# Shaping a nanobody against a thioredoxin domain

The target is a thioredoxin domain-containing protein. The site is a largely hydrophobic patch, formed by the loop that leads into its Cys-x-x-Cys motif and the helix that follows.

Target sequence: MKVLKFGAVWCTGCIVMKPIWAEIEEEIPELKAEYFDYDENPEEIKKWDIGDEIPVFIFLDKEGKEFNRVVGQRSKEELVKFVKENLQK

Starting nanobody (VHH): EVQLVESGGGVVQPGGSLRLSCAASGFTVGDYFMSWVRQAPGKGPEWVSSILPGDGETLYADSVKGRFTISRDNSKNTLYLQMNSLRPEDTALYYCAKELEDKSYRLDYSSQGTLVTVSS

The predicted pose of the binder on its target:
Amino acid sequence: MKVLKFGAVWCTGCIVMKPIWAEIEEEIPELKAEYFDYDENPEEIKKWDIGDEIPVFIFLDKEGKEFNRVVGQRSKEELVKFVKENLQK
Amino acid sequence: EVQLVESGGGVVQPGGSLRLSCAASGFTVGDYFMSWVRQAPGKGPEWVSSILPGDGETLYADSVKGRFTISRDNSKNTLYLQMNSLRPEDTALYYCAKELEDKSYRLDYSSQGTLVTVSS
């Protein structure tokens, strides 16, 4: 399982989520993560069909296929539960 | 009218300190998500630090954590960035930024900024 994180410098929700993801990734080191800046990565934005609203978190299975996405802020507890339940994908 | 005026930049040696100020008018700094953003020559903007409305929770980029402190003084309606243990890579134009009112969750950092140069 891998998470793609989309955010921007001007995005307050993206800023708030940074320490949350840092804690999650420390607690679940098996989770692979990659970050794409919205303004600097137009090819990835188009590839993953990222709309106007960020942050976006895209969850990929071990074959690199998207099986879920989240738009907007979420609590640490909600994300930890989701990641643990799907870690083997 | 919302206005943000940065000051306190200058030239310092590595290991030195500076305090940046951002004088605000047209709104109360304690009511808004406030941030410092910096832009080094030839690079894109980089988020540095934020202070949240209300109880004033603070957030820091990893590159500045432990060296920089964001704060505000509501009686002066001013945001601050205390910068200690400065390094050459901290050289940049520093902007303070206010969250927009339009529910877009966006920061506005179109002010002039204040230049910090760290050089031996």

Every structure and outcome here is a computed prediction, not a laboratory measurement. Residues are numbered sequentially along each chain, without an antibody numbering scheme.

In the starting model, the nanobody's CDR3 lies against target Trp10 and Thr12, while its Phe33, Trp47 and Leu59 cover the helix around target Ile15. Each variant changes the nanobody and is compared with the reference, the best design so far.

## 1. Positions 50 and 109

With glutamine in place of Ser50 and phenylalanine in place of Tyr109, the variant is predicted to bind far worse. Ser50, at the start of CDR2, grazes target Ile15, and Tyr109, at the end of CDR3, rests on target Trp10. The variant cannot be placed reliably, and neither change can be singled out.

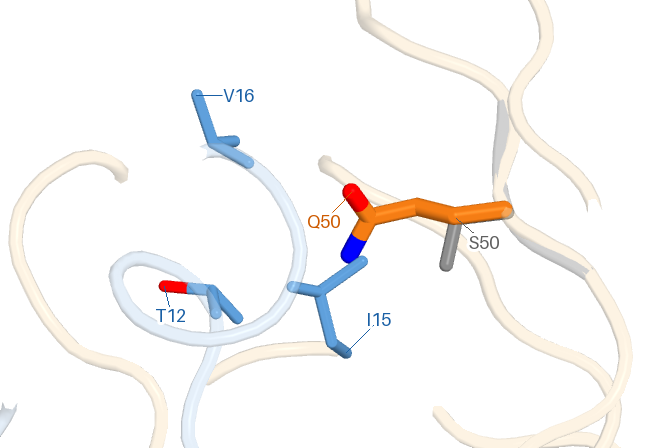
Glutamine (orange) in place of Ser50 (gray), overlaid on the reference pose, with target Thr12, Ile15 and Val16 in blue. Throughout, dashed lines are the polar contacts of just the one model drawn; a bond that most other predictions lack is treated as absent in the text.

## 2. Position 107

Tryptophan in place of Leu107 makes predicted binding far worse. This CDR3 leucine forms a main-chain hydrogen bond with target Trp10 and nestles against both Trp10 and Thr12. No convincing complex emerges with tryptophan, perhaps because the indole is too large for that space.

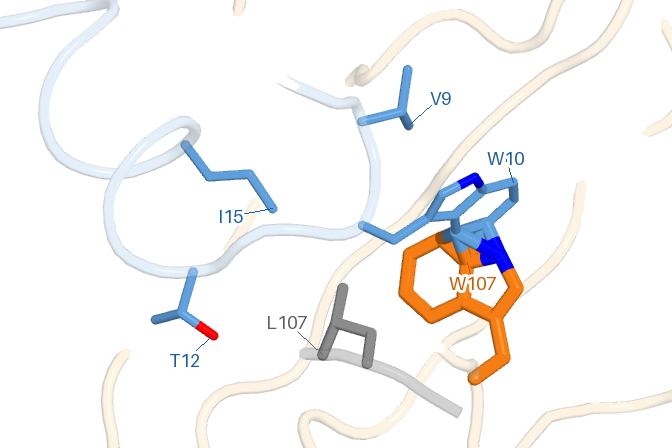
Tryptophan in place of Leu107, with target Val9, Trp10, Thr12 and Ile15.

## 3. Position 59

The variant with lysine in place of Leu59 is expected to bind far worse. Leu59, just past CDR2, lies on target Ile15, and with lysine the binding mode becomes uncertain. A charge is probably unwelcome against this nonpolar helix face.

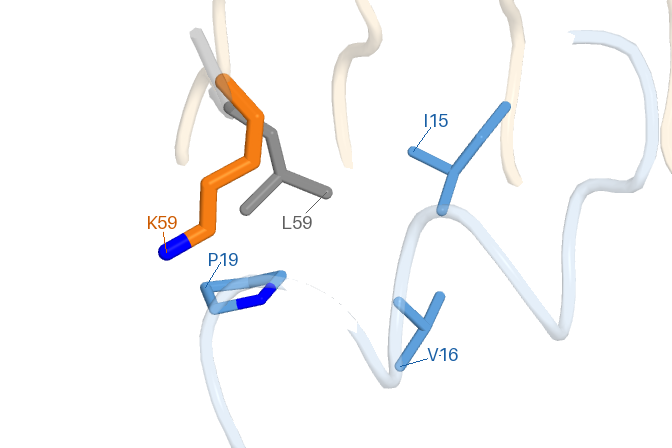
Lysine in place of Leu59, with target Ile15, Val16 and Pro19.

## 4. Positions 103 and 109

Isoleucine in place of Lys103 and tryptophan in place of Tyr109 give better predicted binding, and both changes enter the reference. Position 103 makes no lasting target contact before or after. Trp109 keeps the tyrosine's contact with target Trp10 and also reaches Val9, suggesting that the larger ring covers more hydrophobic surface, though this pair alone cannot assign credit.

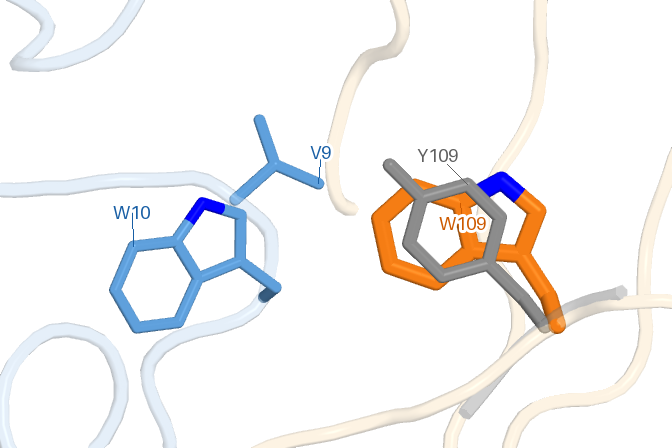
Tryptophan in place of Tyr109, with target Val9 and Trp10.

## 5. Positions 28 and 29

With proline in place of Thr28 and isoleucine in place of Val29, predicted binding is about the same. These CDR1 positions have no persistent contact with the target in either design. The reference stands.

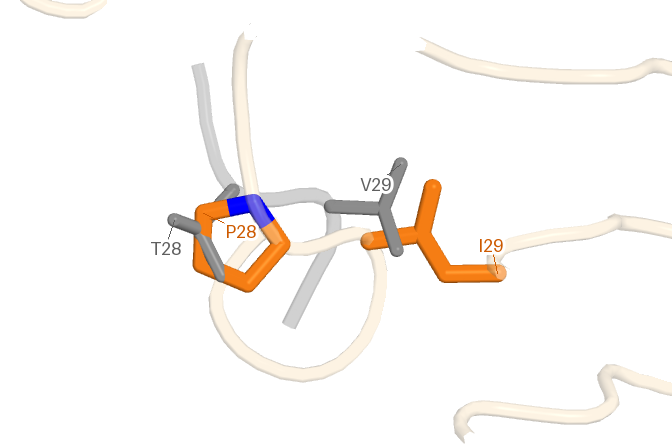
Proline in place of Thr28 and isoleucine in place of Val29, with no target residue near enough to draw.

## 6. Position 109

Putting tyrosine back in place of Trp109 is predicted to make binding worse. Where tryptophan lies against target Val9 and Trp10, tyrosine only brushes Trp10. Since the nanobody's Ile103 is still present, this isolates a contribution from the tryptophan, which stays.

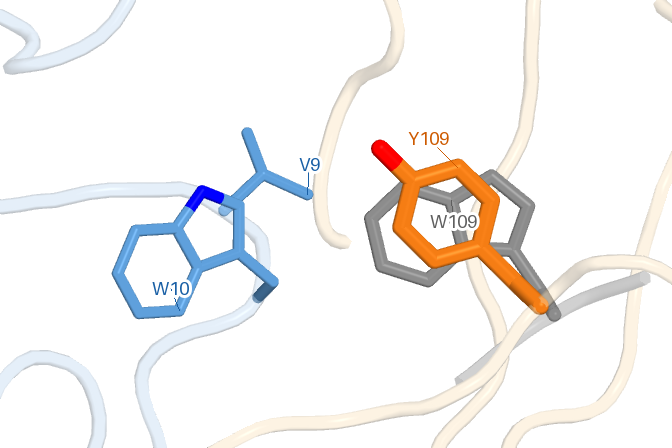
Tyrosine in place of Trp109, with target Val9 and Trp10.

## 7. Position 50

Tyrosine in place of Ser50 yields far worse computed binding. Serine only skims target Ile15, whereas tyrosine presses on Ile15 and Val16. The nanobody's Pro45 also gains contact with target Val9, and its Leu59 with Pro19. However, its Phe33 loses target Ile15, Val37 loses Val9, and Trp47 loses Lys18. The ring seems to make its own contacts by displacing better ones.

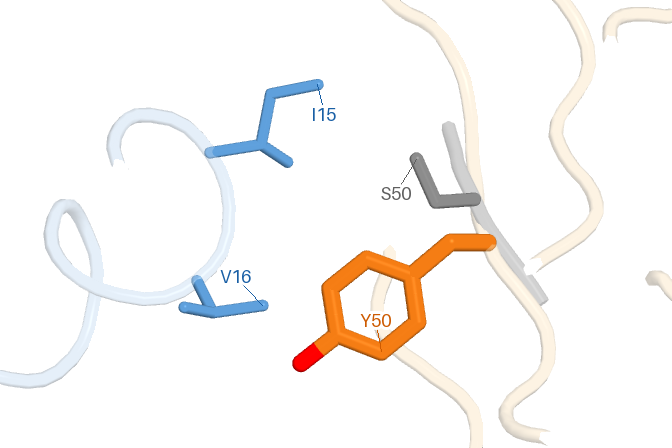
Tyrosine in place of Ser50, with target Ile15 and Val16.

## 8. Positions 107 and 109

A variant carrying phenylalanine in place of Leu107 and tyrosine in place of Trp109 is predicted to bind far worse. The reference residues together cover target Val9, Trp10 and Thr12, but the variant has no dependable pose. Tyrosine alone costs less, so the aromatic ring at 107 probably adds to the damage.

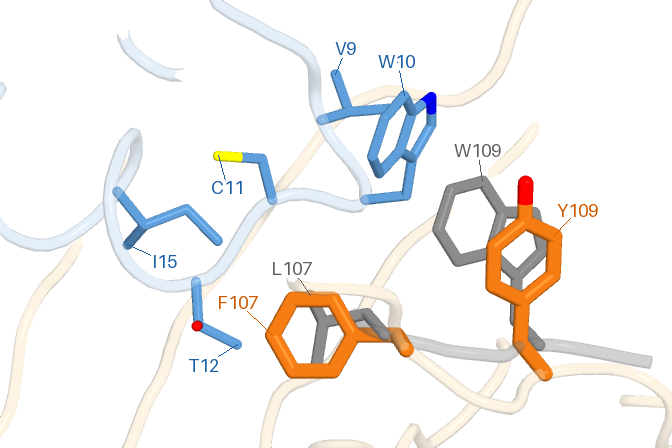
Phenylalanine in place of Leu107 and tyrosine in place of Trp109, with target Val9, Trp10 and Thr12.

## 9. Positions 50 and 109

Modelled binding is far worse with tyrosine in place of Ser50 and valine in place of Trp109. No clear arrangement emerges. Tyrosine at 50 is already harmful alone, so the cost of shortening the side chain that covers target Val9 and Trp10 cannot be separated.

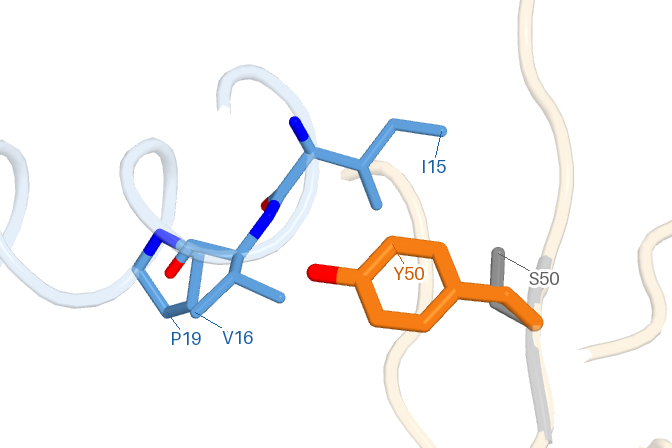
Tyrosine in place of Ser50, overlaid on the reference pose, with target Ile15, Val16 and Pro19.

## 10. Position 99

With aspartate in place of Glu99, the nanobody is predicted to bind worse. Glutamate reaches from the base of CDR3 to lie against target Thr12, which aspartate hardly meets. The charge is unchanged, so the missing methylene is the likely cause.

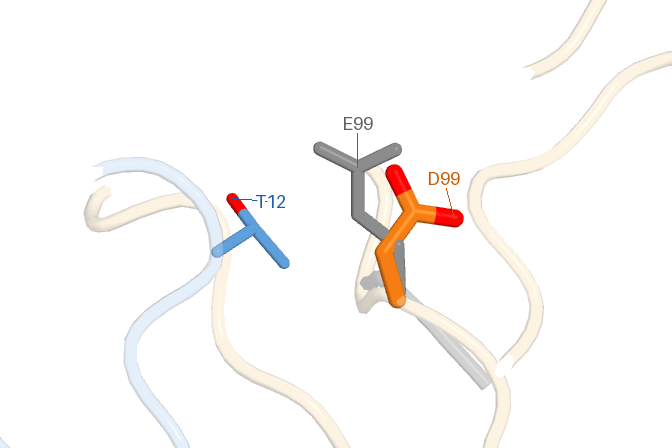
Aspartate in place of Glu99, with target Thr12.

## 11. Positions 33 and 105

Aspartate in place of Phe33 and tryptophan in place of Tyr105 leave predicted binding far worse. Phe33, in CDR1, spans target Thr12, Ile15 and Val16, while Tyr105 pairs its backbone with that of Thr12. The variant's placement is unreliable. Burying a carboxylate would plausibly be costly, but the tryptophan may contribute too.

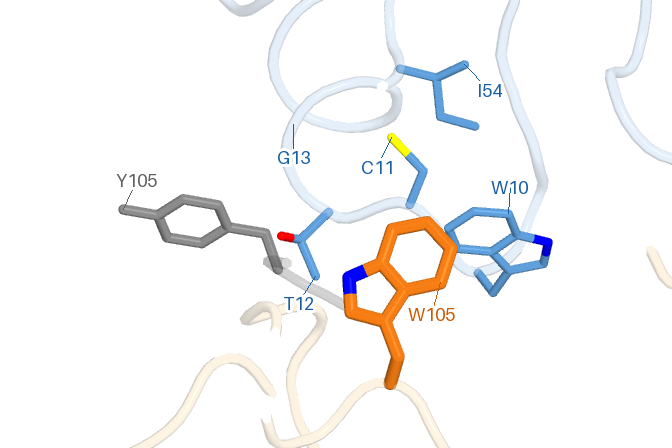
Tryptophan in place of Tyr105, overlaid on the reference pose, with target Trp10, Cys11, Thr12, Gly13 and Ile54.

## 12. Position 99

Asparagine in place of Glu99 is expected to make binding far worse. The glutamate's contact with target Thr12 gives way to a poorly defined complex. Asparagine is as short as aspartate and also neutral, suggesting that both reach and the carboxylate matter.

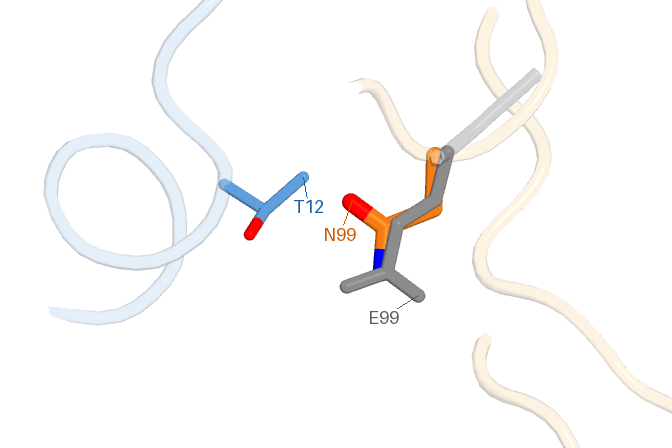
Asparagine in place of Glu99, overlaid on the reference pose, with target Thr12.

## 13. Positions 33 and 107

With threonine in place of both Phe33 and Leu107, the variant is predicted to bind far worse. Both original side chains touch target Thr12, and without them no trustworthy pose is found. Small, polar threonines probably cover the patch poorly, although their separate effects are unknown.

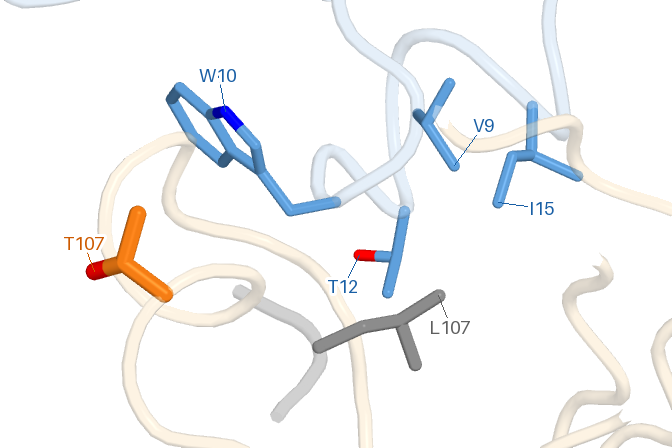
Threonine in place of Leu107, overlaid on the reference pose, with target Val9, Trp10, Thr12 and Ile15.

## 14. Position 105

Lysine in place of Tyr105 gives a variant predicted to bind better, which becomes the reference. The main-chain pairing with target Thr12 persists and is joined by a further backbone hydrogen bond to that residue, while the nanobody's Leu59 loses target Val16. The flexible lysine may let CDR3 settle more favorably; no salt bridge is seen.

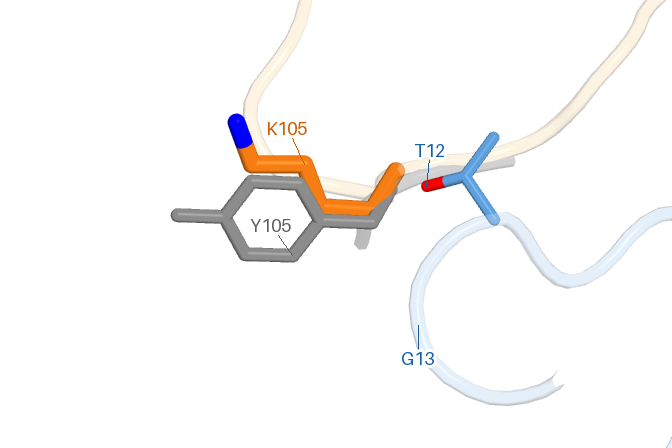
Lysine in place of Tyr105, with target Thr12 and Gly13.

## 15. Positions 105 and 107

Computed binding is worse with phenylalanine in place of Lys105 and methionine in place of Leu107. Methionine preserves leucine's contacts with target Trp10 and Thr12. Phenylalanine keeps only the main-chain pairing with Thr12, and the nanobody's Glu99 no longer hydrogen-bonds to or rests against that threonine. This looser hold may explain the result, and either change could cause it.

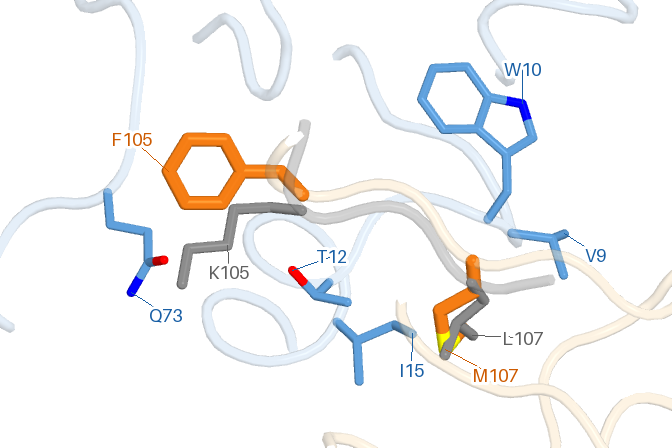
Phenylalanine in place of Lys105 and methionine in place of Leu107, with target Val9, Trp10, Thr12, Ile15 and Gln73.

## 16. Positions 33 and 107

Leucine in place of Phe33 and lysine in place of Leu107 make predicted binding far worse. The model finds no settled binding mode. Leucine offers the target helix less surface, and lysine brings charge to the spot between target Trp10 and Thr12, so either could be responsible.

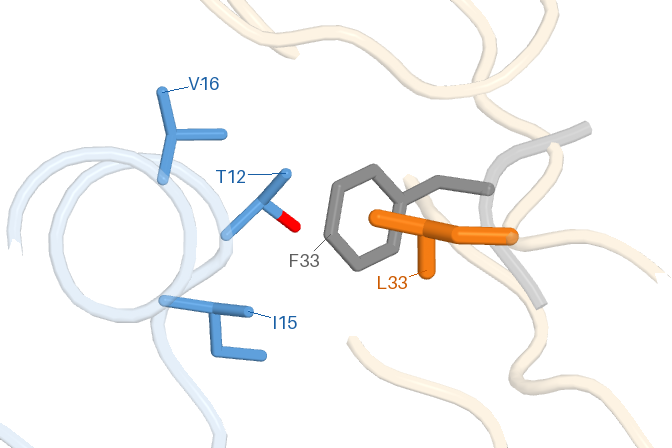
Leucine in place of Phe33, with target Thr12, Ile15 and Val16.

## 17. Position 107

Tryptophan in place of Leu107, now alongside Ile103, Lys105 and Trp109, is again predicted to make binding far worse. Leucine's fit against target Trp10 and Thr12 is replaced by an uncertain pose. The changed surroundings apparently leave no more room for an indole.

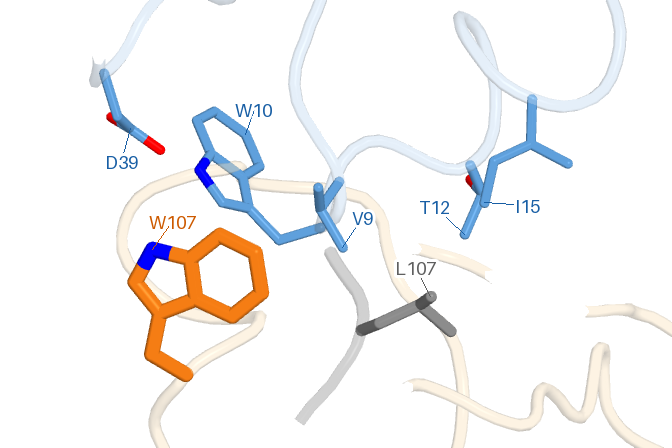
Tryptophan in place of Leu107, overlaid on the reference pose, with target Val9, Trp10, Thr12, Ile15 and Asp39.

## 18. Positions 59 and 108

With isoleucine in place of Leu59 and glutamate in place of Asp108, the variant is predicted to bind better, and both changes are kept. Leu59 touches target Ile15 and Pro19, whereas isoleucine retains only Pro19. Neither acid at 108 consistently meets the target, so the contacts do not explain the gain.

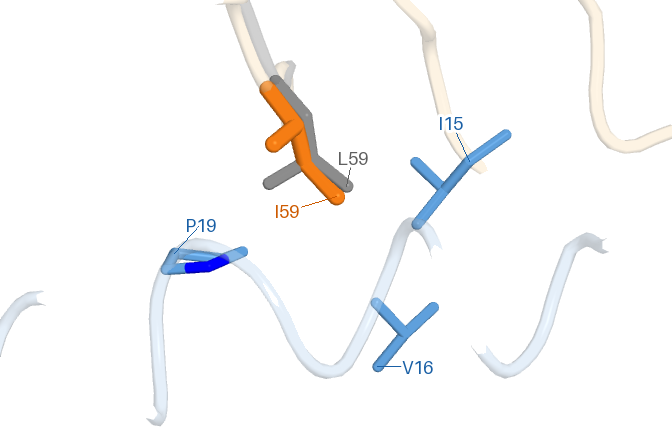
Isoleucine in place of Leu59, with target Ile15, Val16 and Pro19.

## The resulting design and the target's preferences

Variant 18 is the best overall, carrying Ile59, Ile103, Lys105, Glu108 and Trp109. It is predicted to bind far better than the starting nanobody, and its interface is modelled with confidence.

Final sequence: EVQLVESGGGVVQPGGSLRLSCAASGFTVGDYFMSWVRQAPGKGPEWVSSILPGDGETIYADSVKGRFTISRDNSKNTLYLQMNSLRPEDTALYYCAKELEDISKRLEWSSQGTLVTVSS

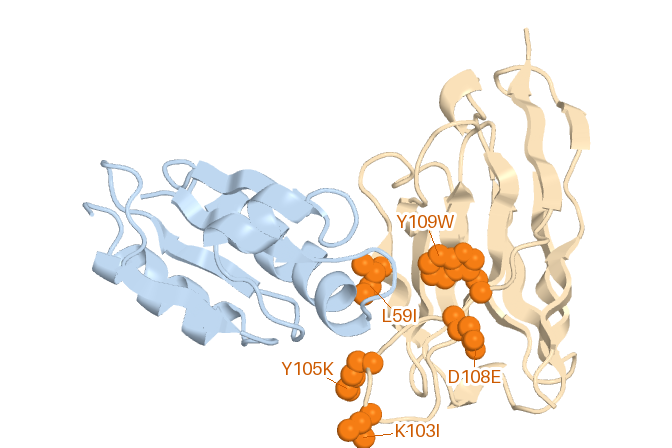
The final complex, with the target pale blue, the nanobody pale orange and side chains that differ from the start as orange spheres.

The predictions favor hydrophobic cover around a hydrogen-bonded center at target Trp10 and Thr12. The nanobody's Leu107 and Lys105 supply backbone hydrogen bonds there, and position 99 does best with glutamate's length and charge. Position 109 prefers a broad tryptophan ring, which joins Arg106 against target Trp10, although its contact with Val9 is absent from the final model.

Around that center, the nanobody's Val37 covers target Val9, while its Phe33, Trp47 and an aliphatic residue at 59 cover the helix. Phe33 looks worth keeping, though it is only ever replaced alongside another change. The predictions argue against aromatic bulk at 50 or 107, lysine at 59, and a shorter side chain at 99.